# A minibinder against a cupin domain

The binder covered an exposed β-strand, the sheet beside it and a nearby loop on a cupin domain-containing protein from an Armatimonadota bacterium.

Target sequence: MTKEYFMSEIHNLYEQIEFPKQGILSKTIHESPSGEVNLFMLPKGEKISGHTSSRDAAVFILRGEADFMLGENWHRVKPGDWFFMEAGLVHALNAVDDLVFMLTLFGS

Starting binder, 83 residues: MKKRIDLGEIEELLRRGDVLEALKMLYRFLRSLGYSEEDAVEILKEVYEEAREEGAPEFDEEMLKKIDPEEFERYLEEKLRRR

Backbone model:
């Protein structure tokens, strides 16, 4: 079977930002056996309740501020902040203003 | 081009009674957040039961109540392929 050759793509994530009227919008930026990268847009006031990921993850804040719960502690995050979450860490977030973050999930 | 998941569209689908499409989109959304297959399926079951109590159209739910996550995902894909 002939292997398919995939070209690397350059993504400008700022150009992909759009906000839903209500709720949350996510976009898959990259997906492969080694992991995936998803972009999330939450209008001000939206929340993601406490949960765990089965995979290690990293968050990068592109726009807006949010309160992120990491384990038992809440942190105010802002554009440019990056943090790592081990698989199994309980986390949640509240969008303080219109929020955009990139989520990298490691592994599959 | 890439998967785009709008949580507001999921709620609209549920209101219209398009429960299978809503559950498929919700599954993808939960997975994109890193939920395990098992945890995502448990949430889908809860959403399905709530929709059914509110008068949403029935579909063959017996498979959903007892099926592991991979069978549930396969079941949804088969239902959508047959539309």

All structures and effects on binding described here were computed, and none was measured in an experiment.

The binder's N-terminal strand and the start of its first helix paired with the backbone of target I24, S26 and T28. From its second helix, F29 and L33 rested on target I24, F40 and I48, and the following loop met target H51, S53 and S54. Each step mutated the incumbent, the best design so far, and was compared with it. Mutations always refer to the binder.

## The paired strand and the scaffold behind it

The first step, D6N+L7V, left predicted affinity about the same and was not kept. Either residue at position 6 only grazed the target, and valine preserved leucine's backbone hydrogen bond and packing with target I24. Binder F29 gained contact with target F40, without evident benefit.

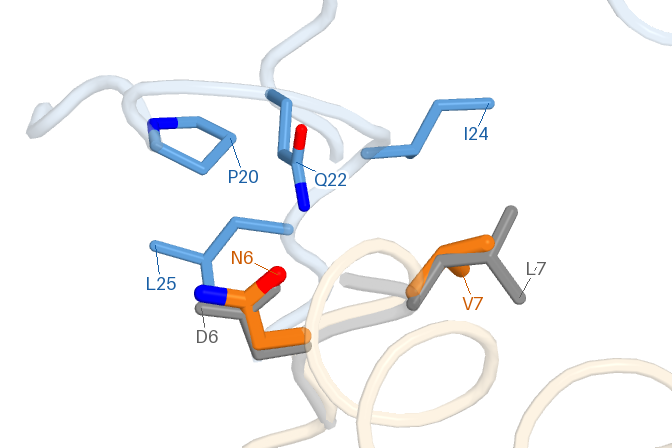
D6N+L7V beside target P20, Q22, I24 and L25, with old side chains gray, new ones orange and target residues blue. The close-ups each come from a single predicted structure, whose polar contacts are dashed; only those that persist from model to model count as bonds in the text.

I67V ranked level with the starting design, which remained the incumbent. Neither side chain at this loop position made lasting contact with the target, so losing a methyl group probably mattered little.

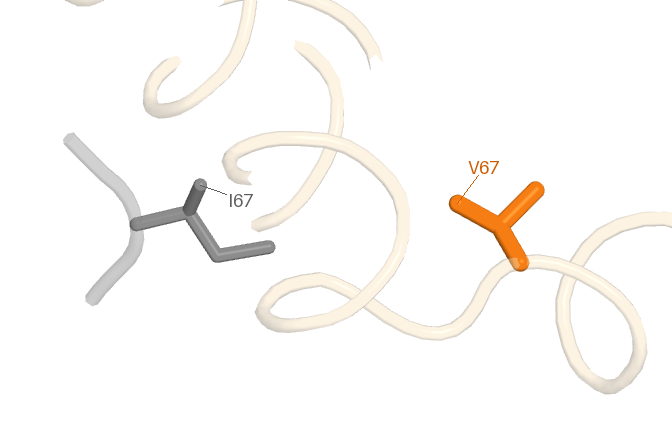
I67V, with the old binder laid onto the new pose and no target residue near enough to draw.

K3Y+A56R was predicted to improve binding and became the incumbent. On the strand, tyrosine kept the backbone hydrogen bond to target T28 and added packing against it. The salt bridge from K3 to target E31 passed to binder K2, which also bonded to the backbone of target T28, while binder M1 settled against target K27. R56, in a loop, had no stable partner. A better seated strand is the likely explanation, although the mutations were not tested separately.

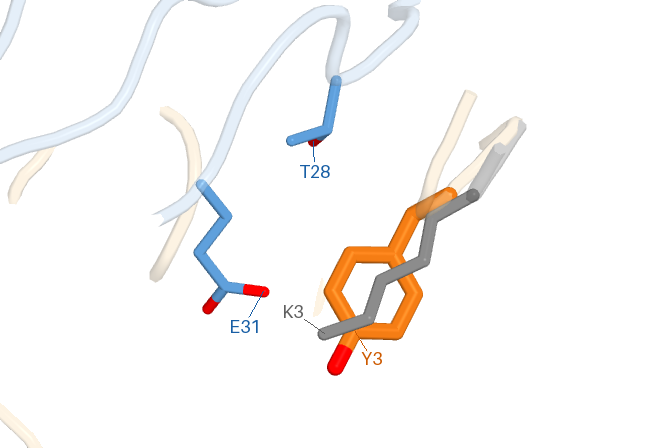
K3Y with target T28 and E31.

## The strand, second helix and adjoining loop

Y3S+I5N+G34I ranked far lower, and the model could not place the binder reliably. Serine and asparagine replaced larger, strand-favoring side chains. In the loop, G34 had hydrogen-bonded through its backbone to target S53 and S54, a close approach that branched isoleucine may not allow. Any of these changes could have been responsible.

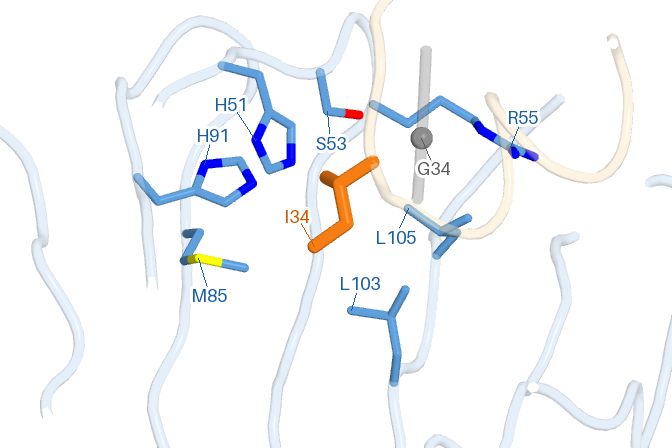
G34I among target H51, S53, R55, M85, H91, L103 and L105.

With M1L+S32Q+L33Y, the binder was much less likely to bind, by the model, and no trustworthy complex emerged. In the incumbent, M1 touched target K27, the S32 backbone bonded to target N38, and L33 lay against target F40 and I48. Enlarging adjacent helix residues may have crowded that patch.

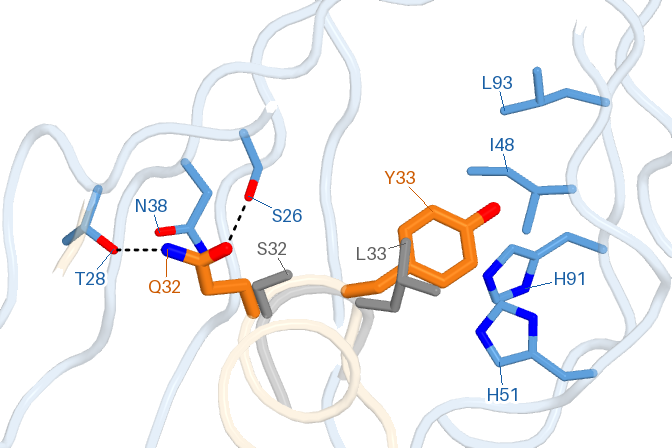
S32Q+L33Y with target S26, T28, N38, I48, H51, H91 and L93.

Predicted affinity was lower for Y3K+Y35F+M63I. Lysine retained the backbone bond to target T28 but lost tyrosine's packing, and binder M1 and K2 let go of target K27 and T28. In the loop, phenylalanine still met target H51, while position 63, in the fourth helix, stayed out of the interface. The losses suggest that Y3 helped hold the N-terminus down.

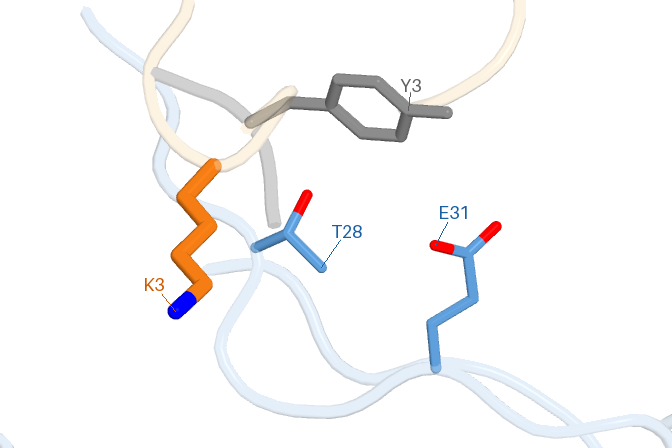
Y3K beside target T28 and E31.

Y3I+I5A was predicted to impair binding. Both strand positions kept their backbone bonds, but packing on target T28 disappeared, along with binder K2's bond to it and binder R4's contact with target K27. A new hydrogen bond from binder S32 to target S26 did not make up the difference. Side chains seemed to matter even where backbone pairing survived.

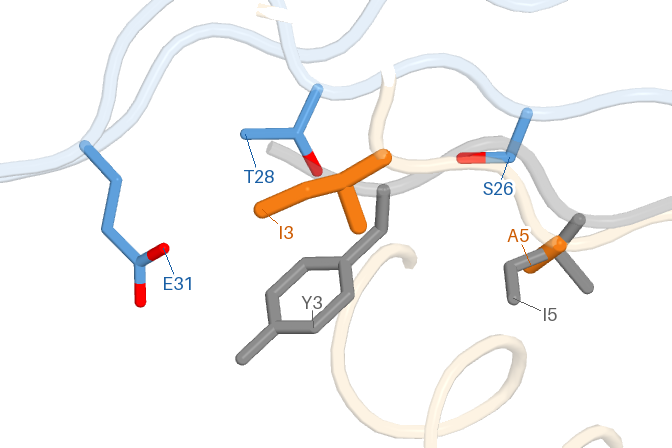
Y3I+I5A with target S26, T28 and E31.

I5S+F29Y+S36L ranked far below the incumbent and gave no dependable pose. Binder F29 had nestled against target I24 and F40, nonpolar neighbors that may poorly accommodate a hydroxyl. Serine could also have weakened the strand, whereas loop residue S36 had only brushed target S54.

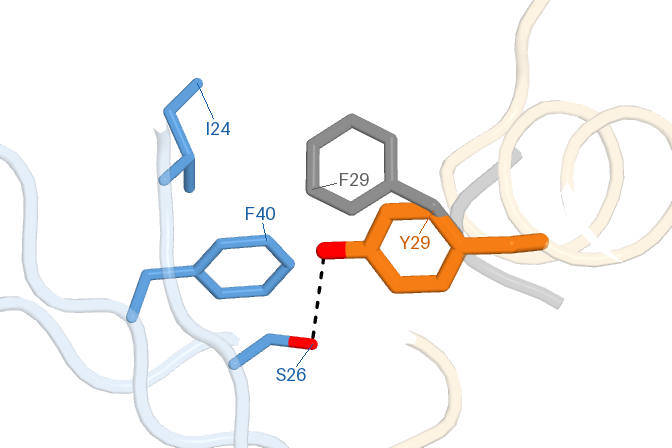
F29Y with target I24, S26 and F40.

For I5A+F29Y+S32D, predicted affinity was much lower, and the binder's placement was again uncertain. I5A had earlier permitted a defined complex, so suspicion fell on the helix: the added hydroxyl at position 29, or a short, charged, helix-disfavoring aspartate near target N38 and F40. The incumbent still carried only K3Y+A56R.

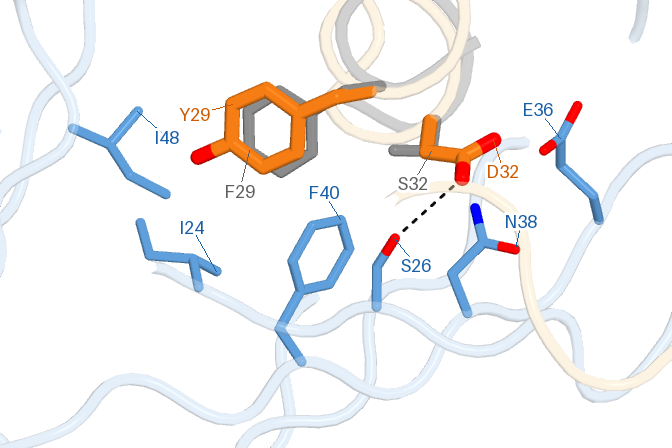
S32D+F29Y with target I24, S26, E36, N38, F40 and I48.

S32G+Y35L+R52V ranked higher and was carried forward. Glycine kept the backbone bond to target N38, leucine took over the packing on target H51, and position 52, in the third helix, had no persistent target contact before or after. These unchanged contacts did not explain the gain.

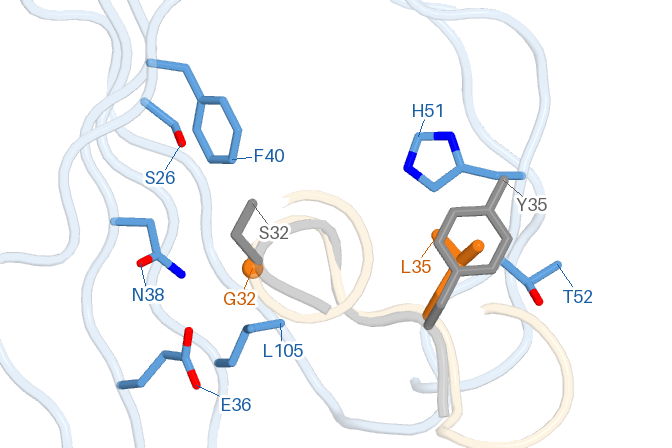
S32G+Y35L with target S26, E36, N38, F40, H51, T52 and L105.

Y3I+G32S made the binder far less likely to bind, by the model. Restored serine bonded to target N38 just as glycine had. As in the earlier Y3I variant, binder positions 2 and 3 stopped packing on target T28, and R4 left target K27. The repetition pointed toward loss of the aromatic ring, though serine may have contributed.

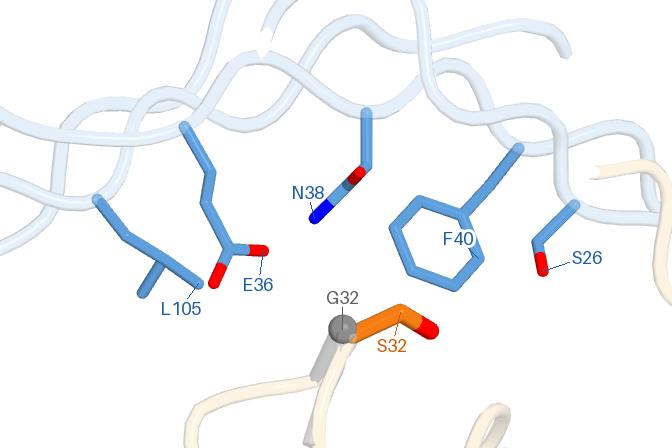
G32S with target S26, E36, N38, F40 and L105.

R28H+G34Y+L35T was predicted to impair binding severely, leaving no credible bound arrangement. It removed the helix arginine that formed a salt bridge with target E31 and shortened the side chain facing target H51. It also put bulk at position 34, as G34I had, consistent with a need for glycine there but not proof of it.

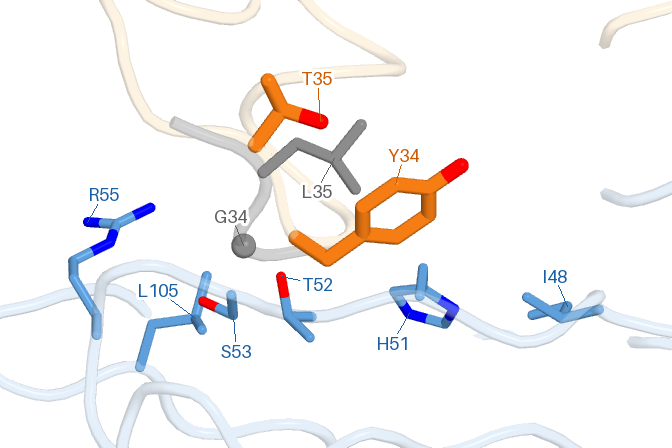
G34Y+L35T with target I48, H51, T52, S53, R55 and L105.

## The ends of the interface

M1Y+R4H+L7I ranked much lower. The terminal tyrosine reached target H11, Q16 and I29 and hydrogen-bonded to that glutamine, while I7 preserved the contacts with target I24. On the strand, histidine still touched target L25 but lost arginine's salt bridge to target E18 and its packing on target K27. Losing that long, charged side chain plausibly outweighed the added contacts.

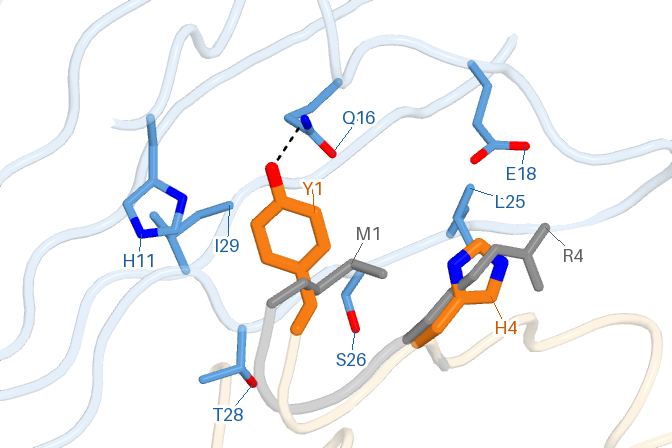
R4H+M1Y with target H11, Q16, E18, L25, S26, T28 and I29.

L35Y+F72L made no appreciable difference to predicted affinity, so the incumbent stood. Tyrosine leaned on target H51 as leucine had, and position 72, in the fifth helix, did not engage the target. The histidine seemed to accept either an aromatic or an aliphatic partner.

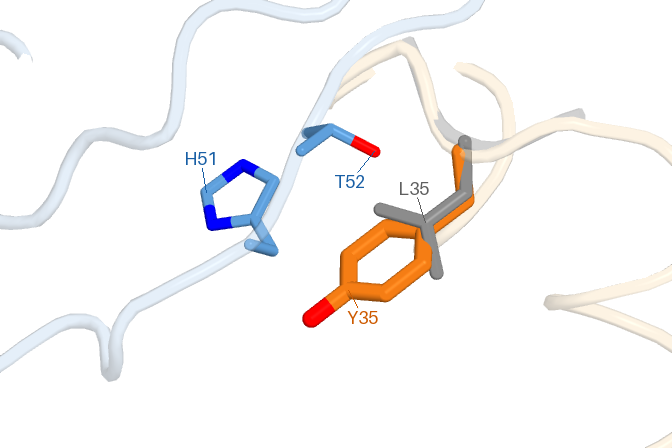
L35Y beside target H51 and T52.

## In and around the central contact

K24A, made alone, was predicted to improve binding and was retained. Neither residue at this second-helix position touched the target consistently, so the contacts offered no explanation. Alanine may have stabilized the helix that presents F29 and L33.

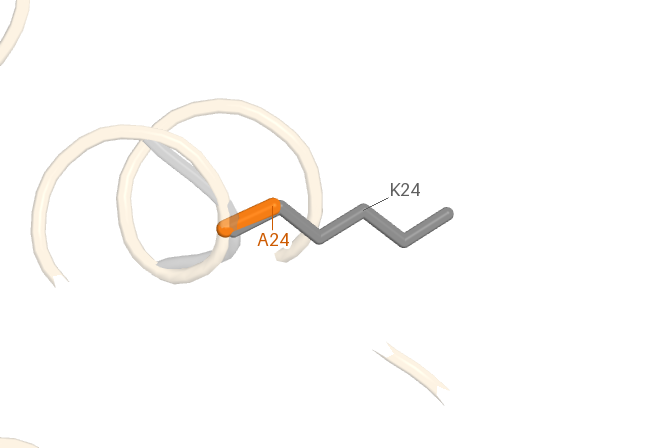
K24A, with no target residue close enough to draw.

I5V+L35Y+E49R ranked higher and became the incumbent. Valine, β-branched like isoleucine, maintained the strand's backbone bond to target S26, tyrosine maintained contact with target H51, and position 49, in the third helix, remained outside the interface. Binder R4's charge no longer lay close to that of target K27, possibly easing repulsion, and binder K2 stopped packing on target E31. No single mutation could be credited.

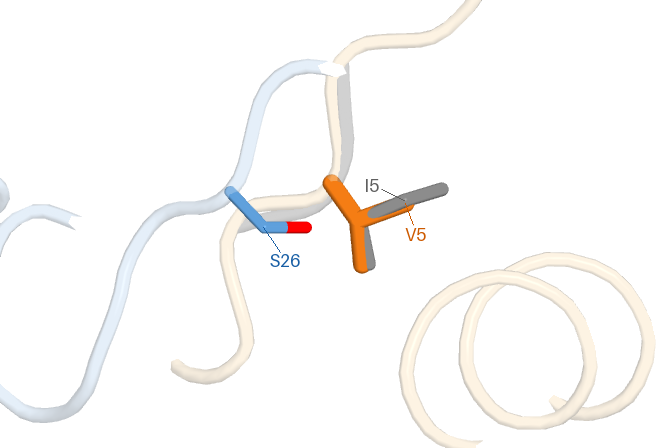
I5V beside target S26.

With G32E+F72L, predicted affinity was higher, and both mutations were kept. Glutamate retained the backbone bond to target N38, packed against target N38 and F40, and hydrogen-bonded to target S26 and T28, including the latter's backbone. Binder R28 also gained a hydrogen bond to target T28. Glutamate's length probably let its carboxylate reach these polar groups while its methylenes lay across the sheet. F72L still made no stable target contact and had appeared in a neutral step, making G32E the likelier cause, though it was never isolated.

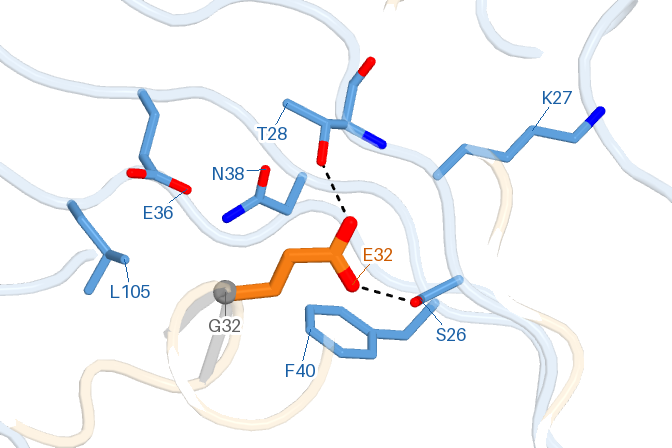
G32E with target S26, K27, T28, E36, N38, F40 and L105.

## The whole interface

This last incumbent was the best design and ranked far higher than the start, with a confidently predicted interface. Its net changes were K3Y+I5V+K24A+S32E+E49R+R52V+A56R+F72L.

Final binder: MKYRVDLGEIEELLRRGDVLEALAMLYRFLRELGYSEEDAVEILKEVYREAVEEGRPEFDEEMLKKIDPEELERYLEEKLRRR

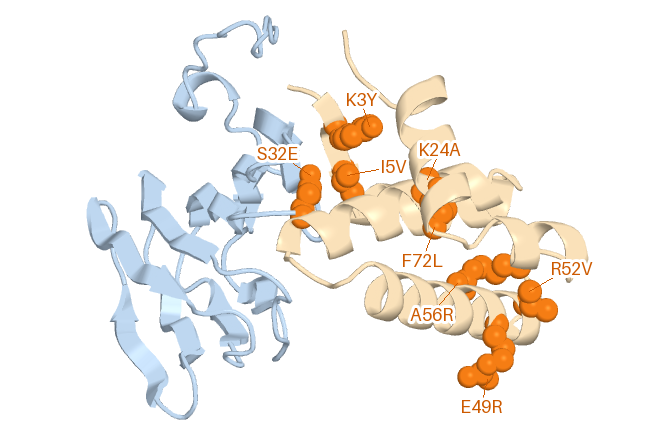
The final complex, with the target pale blue, the binder pale orange and side chains that differ from the start shown as orange spheres.

The predictions favored a binder strand paired along target I24 to T28, with tyrosine at position 3 against target T28, arginine at 4 reaching target E18, and valine or isoleucine at 5. Binder K2 and R28 supplied positive charge opposite target E31. On the second helix, the favored pattern was alanine at 24, nonpolar F29 and L33 over target I24, F40 and I48, and glutamate at 32 reaching target S26 and T28. In the loop, it was glycine at 34 beside target S53 and S54, then tyrosine or leucine against target H51.

The predictions argued against replacing Y3 or R4, putting small or polar residues at 5, introducing tyrosine at 29 or 33, using aspartate or glutamine at 32, or adding bulk at 34. Each of those warnings came from combined mutations and remains an inference about the individual position.